# Editing an antibody against a NIL domain-containing protein

The surface this antibody covers combines a helical patch, the edge of a strand, and loops that mix aromatic and acidic side chains. It belongs to a NIL domain-containing protein from *Lacticaseibacillus sharpeae*, and the sequence shown may be a single domain. All structures and binding effects here are computed, not measured.

Target: MTNAVNKHQELKFEDSMQFAWSLPAKLKPVIKRVASGASVDIESEPFADDETATIAVRFWGTNEDRDGVIEVIKSSFPELVLKK

Starting antibody Fv: VH: QVQLVQSGAEVKKPGASVKVSCKASGYTFTDYYMNWVRQAPGQGLEWMGWINPKKGKTNYAQKVQGRVTMTADTSTSTAYMDLRSLRSDDTAVYYCARLFYRTTGEGYLYIDVWGQGTTVTVSS VL: DIVMTQTPLSLSVTPGQPASISCKSSQSLLYSYGIYGLYWYLQKPGQPPQLLIYELSNRASGVPDRFSGSGSGTDFTLKISRVEAEDVGIYYCMQISRKTFTFGQGTKVEIK

Co-folded model of the target and the binder:
């Protein structure tokens, strides 16, 4: 029952630098099949000291949609590490 | 309109220092790194370093490491490049240039806007 | 540091003819997800440099479609399909990696 309720979903993934700046453009087509209207943002400055980038995926959807997004990202981009 | 306006030409003797300014307008100064690039007469472009104006973090090219200091004054939206212990082969046009990047949507990263250049001449 | 090597260093072209400039890097410029840290700039006489091509093959705003960038790994090419008089100047490839920037030596393009 709670899985069928729409809400603001947020997923954060981590990747090792060097970037990642075109990554939103590559992720959006893949995510669109599960969560149309999703936003993909880079939450890291260029040239961060720890050489990692945080990528945030945000959308309005159910927990089932969230699980679908996780699965499609892991399948297509296995190097991205889900945070939390 | 995004604009970078640099200080005027300088003539220096070997061993002196020069401080070139670069005033930014038309954008939020602290949102983008500022690069410095020089060009000796008849020569190609040589990257010198960048500064993150928000945090004051810098990264310098190895050739000038130890002789250069890059700073930013966020209250005046002005970047500075101070080159010390000048030599005749430091004679060049010095450019500031903005590193554009986006953290939302399309994440492209490139140098997009250049200042007009500042001629620094080092001669005995 | 990554070394960028351009060839030729000078090129004389009849108007309307194609031109091709090569740029080689000492290391691969291929990064995550197919992104290349490879750029092309044009410096027209008496002007600061201006961006032509970013991230291998993307034309900057206002750049005519006669300019195209291509390549892979360590080998890159800028092509001008039909050179015009306003294309005169010095062309630079540039790389961005690991917080540093490196330009090639430049290729001077003149009208014959």
């Amino acid at each position: 029952m709670t899985n069928a309720v729409n809400k603001h979903q947020e997923l954060k993934f981590e990747d090792s630098m060097q970037f990642a700046w075109s990554l939103p453009a590559k992720l959006k087509p893949v995510i669109k099949r599960v969560a149309s209207g999703a936003s993909v943002d880079i939450e890291s400055e260029p040239f961060a000291d720890d050489e990692t980038a945080t990528i945030a995926v945000r959308f309005w959807g159910t927990n089932e949609d969230r699980d679908g997004v996780i699965e499609v990202i892991k399948s297509s981009f296995p190097e991205l590490v889900l945070k939390k | 309109q995004v604009q970078l306006v640099q200080s005027g030409a300088e003539v220096k003797k070997p061993g002196a220092s020069v401080k070139v300014s670069c005033k930014a307008s038309g954008y939020t100064f602290t949102d983008y790194y500022m690069n410095w690039v020089r060009q000796a007469p008849g020569q190609g472009l040589e990257w010198m370093g960048w500064i993150n104006p928000k945090k004051g973090k810098t990264n310098y090219a190895q050739k000038v490491q130890g002789r250069v200091t890059m700073t930013a004054d966020t209250s005046t939206s002005t970047a500075y490049m101070d080159l010390r212990s000048l030599r005749s082969d430091d004679t060049a046009v010095y450019y500031c240039a903005r590193l554009f990047y986006r953290t939302t949507g399309e994440g492209y990263l490139y140098i997009d806007v250049w200042g007009q250049g500042t001629t620094v001449t080092v001669s005995s | 540091d990554i070394v960028m090597t351009q060839t030729p260093l000078s090129l004389s072209v009849t108007p309307g003819q194609p031109a091709s400039i090569s740029c080689k890097s000492s290391q691969s410029l291929l990064y995550s997800y197919g992104i290349y840290g490879l750029y092309w700039y044009l410096q027209k006489p008496g002007q600061p440099p201006q961006l032509l091509i970013y991230e291998l093959s993307n034309r900057a705003s206002g750049v005519p479609d006669r300019f195209s960038g291509s390549g892979s790994g360590t080998d890159f090419t800028l092509k001008i399909s039909r050179v015009e008089a306003e294309d005169v100047g010095i062309y630079y490839c540039m790389q961005i990696s690991r917080k540093t920037f490196t330009f090639g030596q430049g290729t001077k393009v003149e009208i014959k």

Numbering runs sequentially along each chain and follows no antibody scheme. Each mutant is built from and compared with the template, the best design so far.

Initially, target F47 sits among heavy-chain Y33, W50 and L99 and light-chain I96, K99 and F101. CDR-H3 reaches the target strand at I42, while CDR-L1 covers the region around target S22.

## Heavy-chain Y108R and light-chain F101Y

This pair is predicted to destabilize the complex. In the template, heavy-chain Y108 grazes target W21 and light-chain F101 rests against target F47. The edits add a charge and a hydroxyl, respectively, but the mutant has no reliable pose to explain the loss.

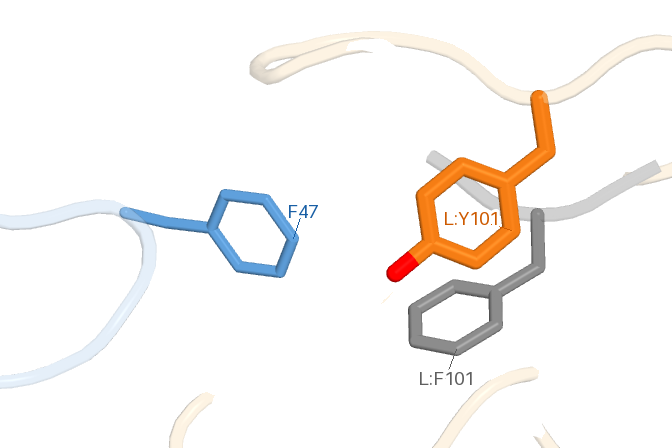
Light-chain F101Y beside target F47, with the old side chain gray, the new one orange and the target blue. Each close-up shows one of several predicted models, with close polar atoms joined by dashes; only those that persist from model to model count as bonds in the text.

## Heavy-chain Y33W and T103V, light-chain Y33Q

Predicted binding is greatly reduced, and the mutant cannot be placed confidently. Heavy-chain Y33 originally hydrogen-bonds to target E45 and the P46 backbone, while light-chain Y33 lies against target L23, K26, F77 and L80. Tryptophan may crowd the first site, and glutamine offers the second less nonpolar surface.

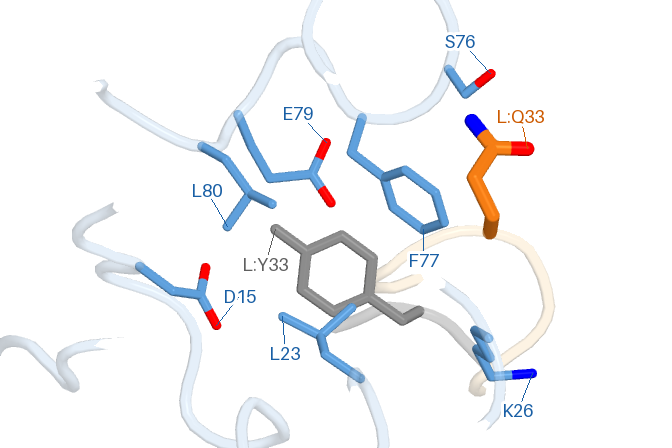
Light-chain Y33Q among target D15, L23, K26, F77 and L80.

## Heavy-chain G107P and Y108R, light-chain G37L

These edits are predicted to stabilize the complex. Heavy-chain G107 only skims target W21 and S22, whereas proline packs against target P24 and I42. Nearby, the heavy-chain G105 backbone gains a hydrogen bond to target K28.

Proline plausibly fills a nonpolar patch and stiffens CDR-H3. The other two new side chains make only marginal contact, though they may contribute. All three edits enter the template.

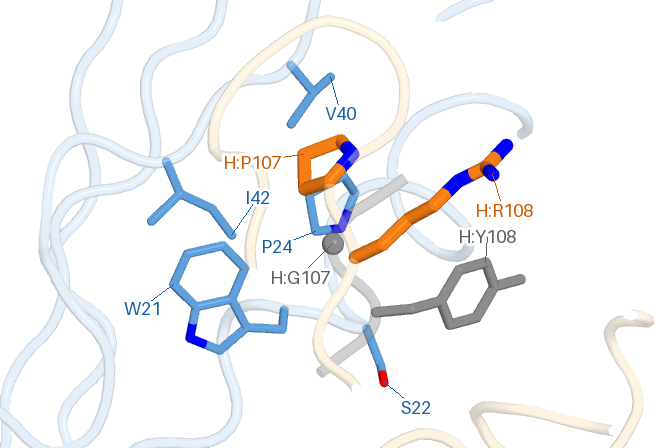
Heavy-chain G107P and Y108R near target W21, S22, P24 and I42.

## Heavy-chain P107F and R108F

The two phenylalanines are disfavored by the calculation. Heavy-chain F107 meets target W21 instead of P24 and I42, and heavy-chain F108 finds no lasting partner. The pose shifts, and heavy-chain Y101 and L109 lose their packing on target W21, suggesting that the added bulk displaces useful neighbors.

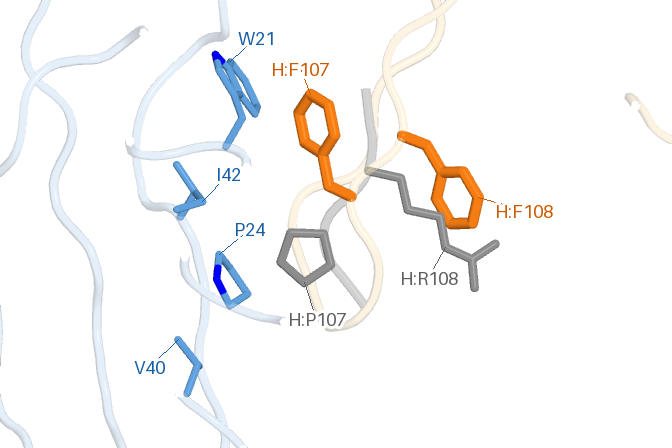
Heavy-chain P107F and R108F near target W21, P24 and I42.

## Light-chain Y31N and Y33R

Replacing both tyrosines is predicted to be very harmful. In the template, light-chain Y31 hydrogen-bonds to target D15 and touches F19, while light-chain Y33 covers target L23, F77 and P78. Polar replacements probably suit these largely nonpolar partners poorly, although no dependable pose emerges.

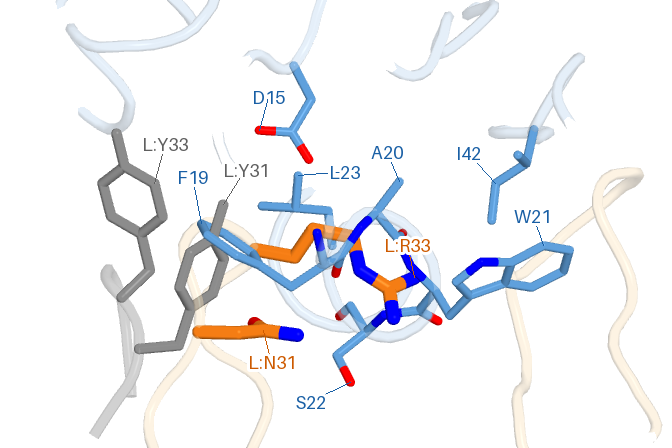
Light-chain Y31N and Y33R, overlaid on the template pose, near target D15, F19 and L23.

## Heavy-chain N52Y, light-chain Y31H and Y33Q

This mutant has reduced predicted binding. Heavy-chain N52Y trades a hydrogen bond to target E45 for packing. Light-chain H31 meets target Q18 without the tyrosine's bond to D15, and light-chain Q33 contacts target F19 and K26 instead of the F77 patch. The new contacts apparently do not repay those lost.

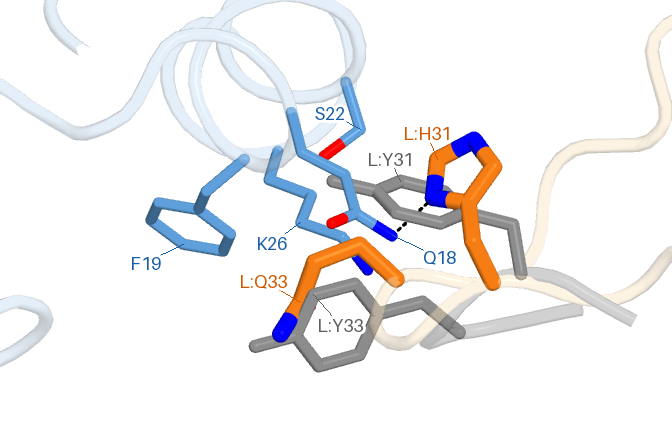
Light-chain Y31H and Y33Q near target Q18, F19 and K26, with the template overlaid on the new pose.

## Heavy-chain Y33K and R102Y, light-chain Y31L and I35A

The calculation strongly disfavors this combination and gives no trustworthy pose. The edits remove the heavy-chain Y33 ring from target P46 and F47, the light-chain Y31 bond to target D15, and most of light-chain I35, which lies along the target helix. Any of these could matter.

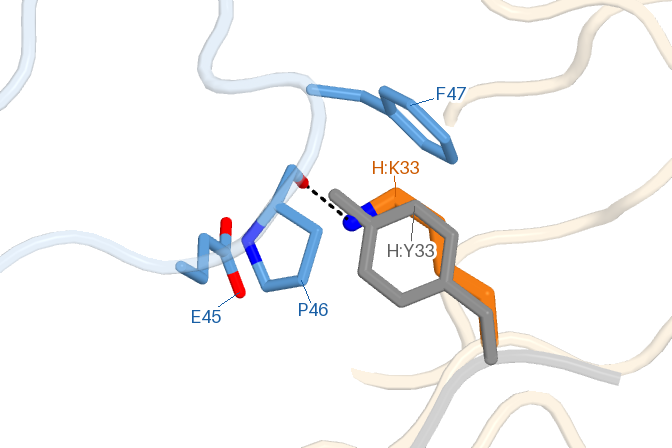
Heavy-chain Y33K beside target E45, P46 and F47.

## Heavy-chain T103E and P107K, light-chain F101L

These changes are predicted to destabilize the complex severely, leaving its geometry uncertain. Heavy-chain T103 and P107 both lean on target I42, so the new charges may be costly to bury. Light-chain F101L also takes an aromatic partner from target F47.

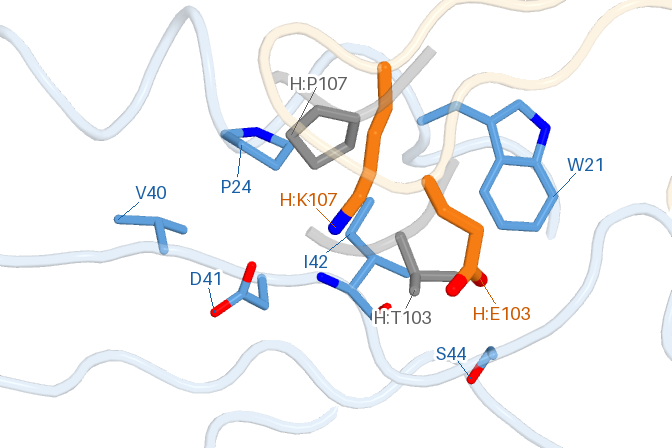
Heavy-chain T103E and P107K near target W21, P24, D41 and I42.

## Heavy-chain F100Y and L109F, light-chain I35N and F101Y

Predicted binding is improved. Heavy-chain F109 keeps the leucine's partners, target W21 and P46, and its broader ring may fit them better. Light-chain Y101 still meets target F47, while heavy-chain Y100, like its predecessor, has no persistent contact. Light-chain I35N gives up target F19, L23 and K26, keeping only S22.

Target E45 also gains a hydrogen bond from heavy-chain Y33 but loses its salt bridge with heavy-chain K55. No single edit can be credited, and all four are carried forward.

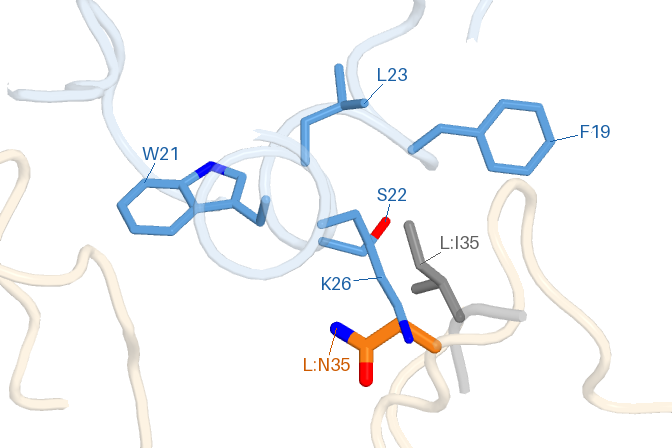
Light-chain I35N among target F19, S22, L23 and K26.

## Heavy-chain L99W, Y101F, T103M and P107E

This CDR-H3 mutant is predicted to be very harmful to binding, and its placement is unresolved. The original residues together cover target W21, P24, I42, P46 and F47. Larger side chains may not fit, and glutamate could be repelled by target D41, which the proline now touches.

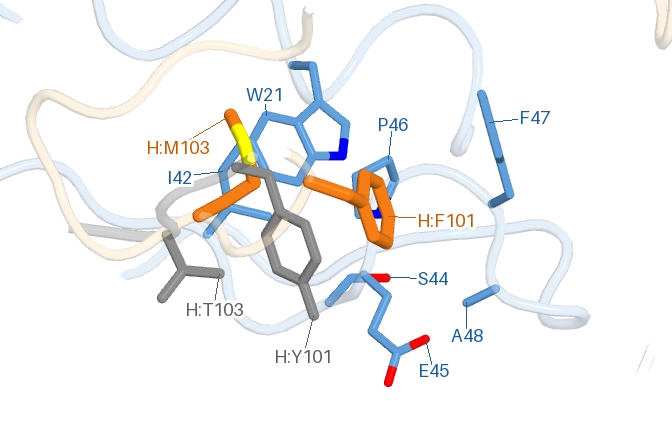
Heavy-chain Y101F and T103M, overlaid on the template pose, near target W21, I42, E45 and P46.

## Heavy-chain L99V and R108D, light-chain Y101W

Predicted binding is sharply reduced, with no reliable pose. Heavy-chain L99 and light-chain Y101 both flank target F47, so shrinking one and enlarging the other may distort its pocket. The charge reversal near target W21 could also contribute.

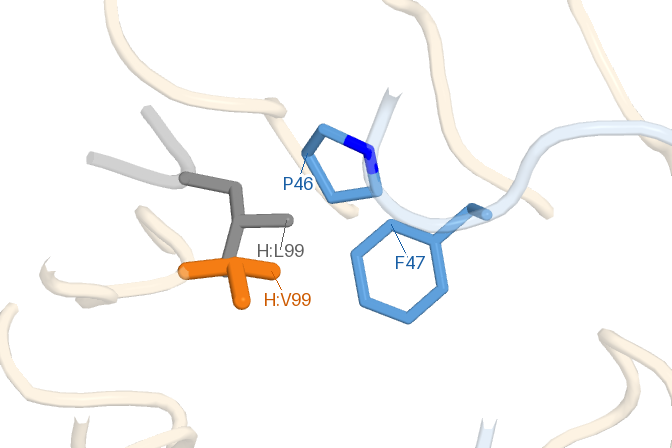
Heavy-chain L99V beside target P46 and F47.

## Heavy-chain Y33V and E106S

This pair is strongly disfavored by the calculation. Heavy-chain Y33 packs against target E45 and F47 and hydrogen-bonds to both, whereas heavy-chain E106 merely brushes target K28. Losing the tyrosine's reach and hydroxyl seems the likelier cause, but the mutant's structure is too uncertain to tell.

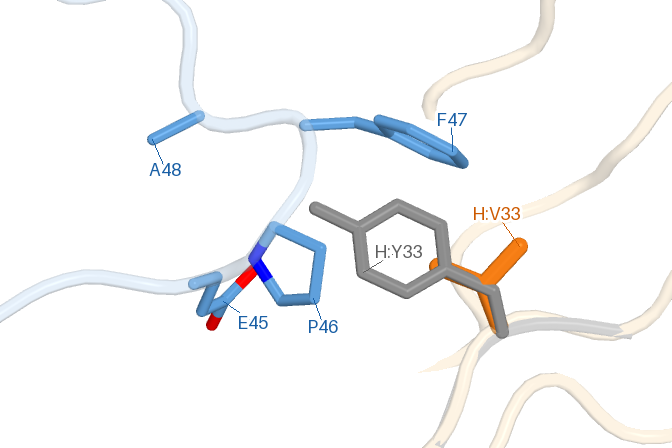
Heavy-chain Y33V, overlaid on the template pose, near target E45, P46 and F47.

## Heavy-chain P107G, light-chain N35I and Y101F

Restoring these three starting residues is predicted to destabilize the complex greatly. Glycine loses the proline's packing on target W21, P24, D41 and I42, and heavy-chain Y33 loses its bond to target E45. Light-chain I35 regains target L23 and K26, and light-chain F101 retains target F47. The pattern suggests that the proline matters, without isolating it.

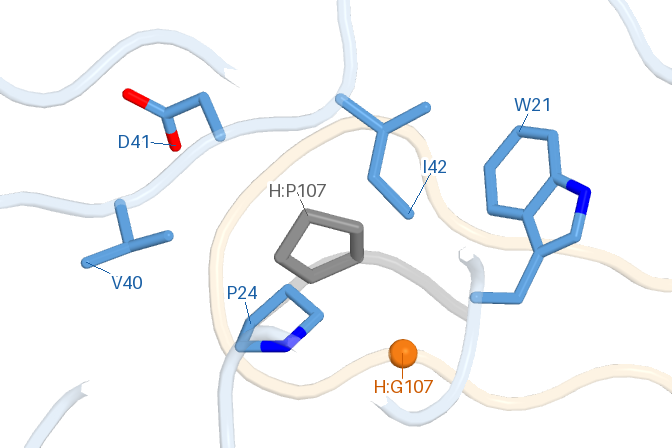
Heavy-chain P107G among target W21, P24, D41 and I42.

## Heavy-chain T103S and F109L, light-chain Y31L and Y101F

Predicted binding is much reduced. Yet every edited position keeps its partners, and heavy-chain S103 even adds a hydrogen bond to the target I42 backbone. Losing aromatic rings beside target W21 and F19 may matter, but the contacts do not readily explain so large a drop.

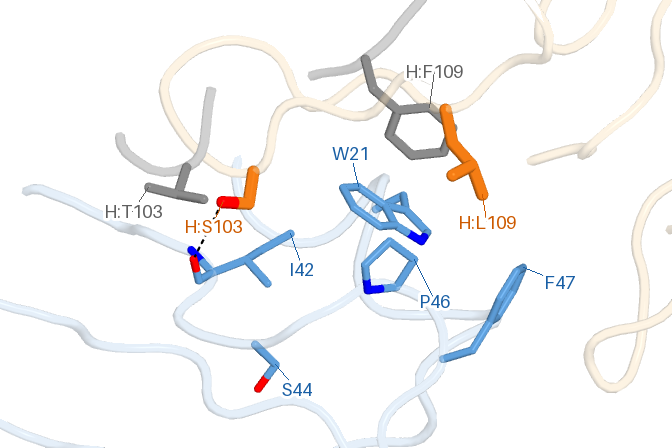
Heavy-chain T103S and F109L near target W21, I42 and P46.

## Heavy-chain Y101K and F109H, light-chain Y31N

These edits are predicted to be highly harmful, and no convincing pose results. Heavy-chain Y101 and F109 share target W21 and P46 in the template, while light-chain Y31 rests on target F19. More polar side chains probably match these rings less well.

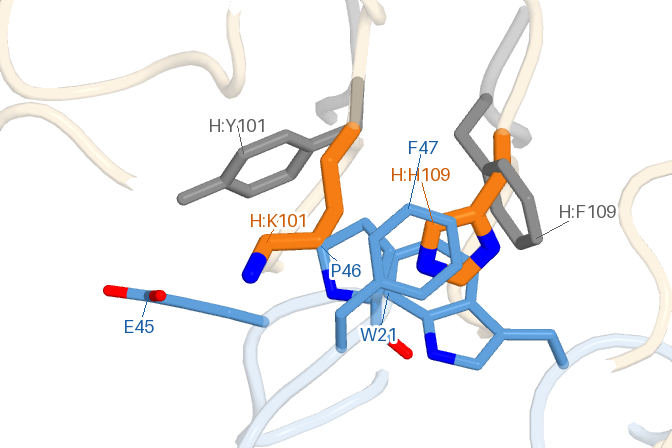
Heavy-chain Y101K and F109H, overlaid on the template pose, near target W21, E45 and P46.

## Light-chain Y36S and R98N

The calculation favors this pair, and both edits are kept. Neither original residue holds a steady target contact, and the replacements only graze target F19 and Q18, respectively. Light-chain Y33 exchanges packing on target L23 for P78 and E79, while light-chain N35 swaps packing on target S22 for a hydrogen bond from its own backbone. The smaller side chains may act indirectly, letting CDR-L1 settle differently.

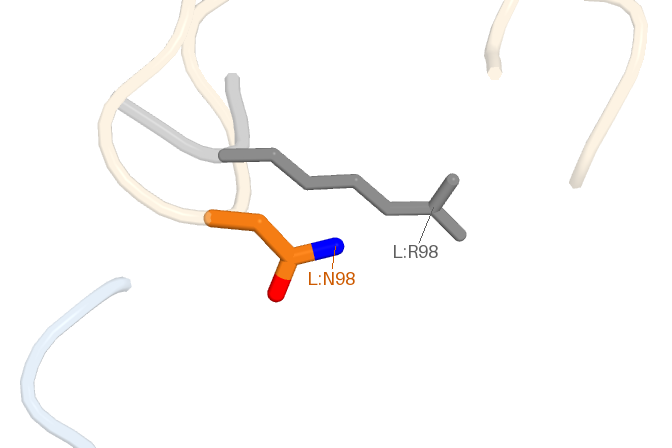
Light-chain R98N, with no target residue close enough to draw.

## The resulting design

The last mutant is the best overall, with predicted binding greatly improved over the start. It carries heavy-chain F100Y, G107P, Y108R and L109F, and light-chain I35N, Y36S, G37L, R98N and F101Y.

Final Fv: VH: QVQLVQSGAEVKKPGASVKVSCKASGYTFTDYYMNWVRQAPGQGLEWMGWINPKKGKTNYAQKVQGRVTMTADTSTSTAYMDLRSLRSDDTAVYYCARLYYRTTGEPRFYIDVWGQGTTVTVSS VL: DIVMTQTPLSLSVTPGQPASISCKSSQSLLYSYGNSLLYWYLQKPGQPPQLLIYELSNRASGVPDRFSGSGSGTDFTLKISRVEAEDVGIYYCMQISNKTYTFGQGTKVEIK

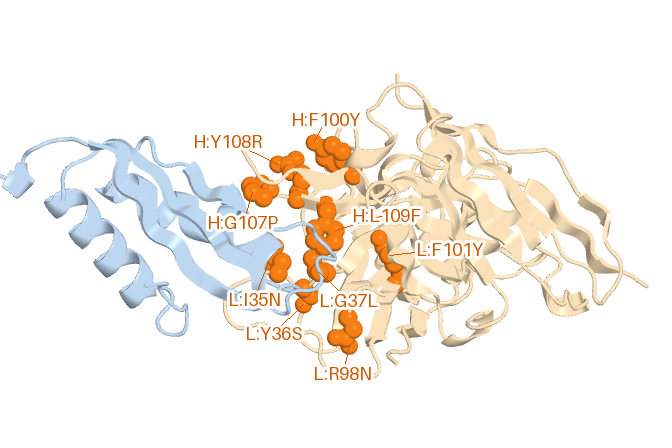
The final complex, with the target pale blue, the antibody pale orange and the changed side chains as orange spheres.

## What this target wants from a binder

Every mutant combines edits, so preferences at single positions are inferences. Around target F47, the predictions favor a close-fitting, largely nonpolar pocket that includes heavy-chain W50 and L99 and light-chain I96 and Y101. Heavy-chain Y33 adds both a ring and a hydrogen bond to target E45, while heavy-chain K57 pairs with target D49.

Across target W21, P24, I42 and P46, they favor a compact proline at heavy-chain 107 and aromatic rings at 101 and 109, with heavy-chain T103 bonding backbone to backbone with target I42. Light-chain 31 and 33 are best left as tyrosines, serving target D15 and F19 and the F77–E79 loop, respectively. Smaller polar residues are accommodated at light-chain 35, 36 and 98.

The predictions argue against replacing the contacting tyrosines, resizing heavy-chain L99, or putting charge or bulk at heavy-chain 103 and 107.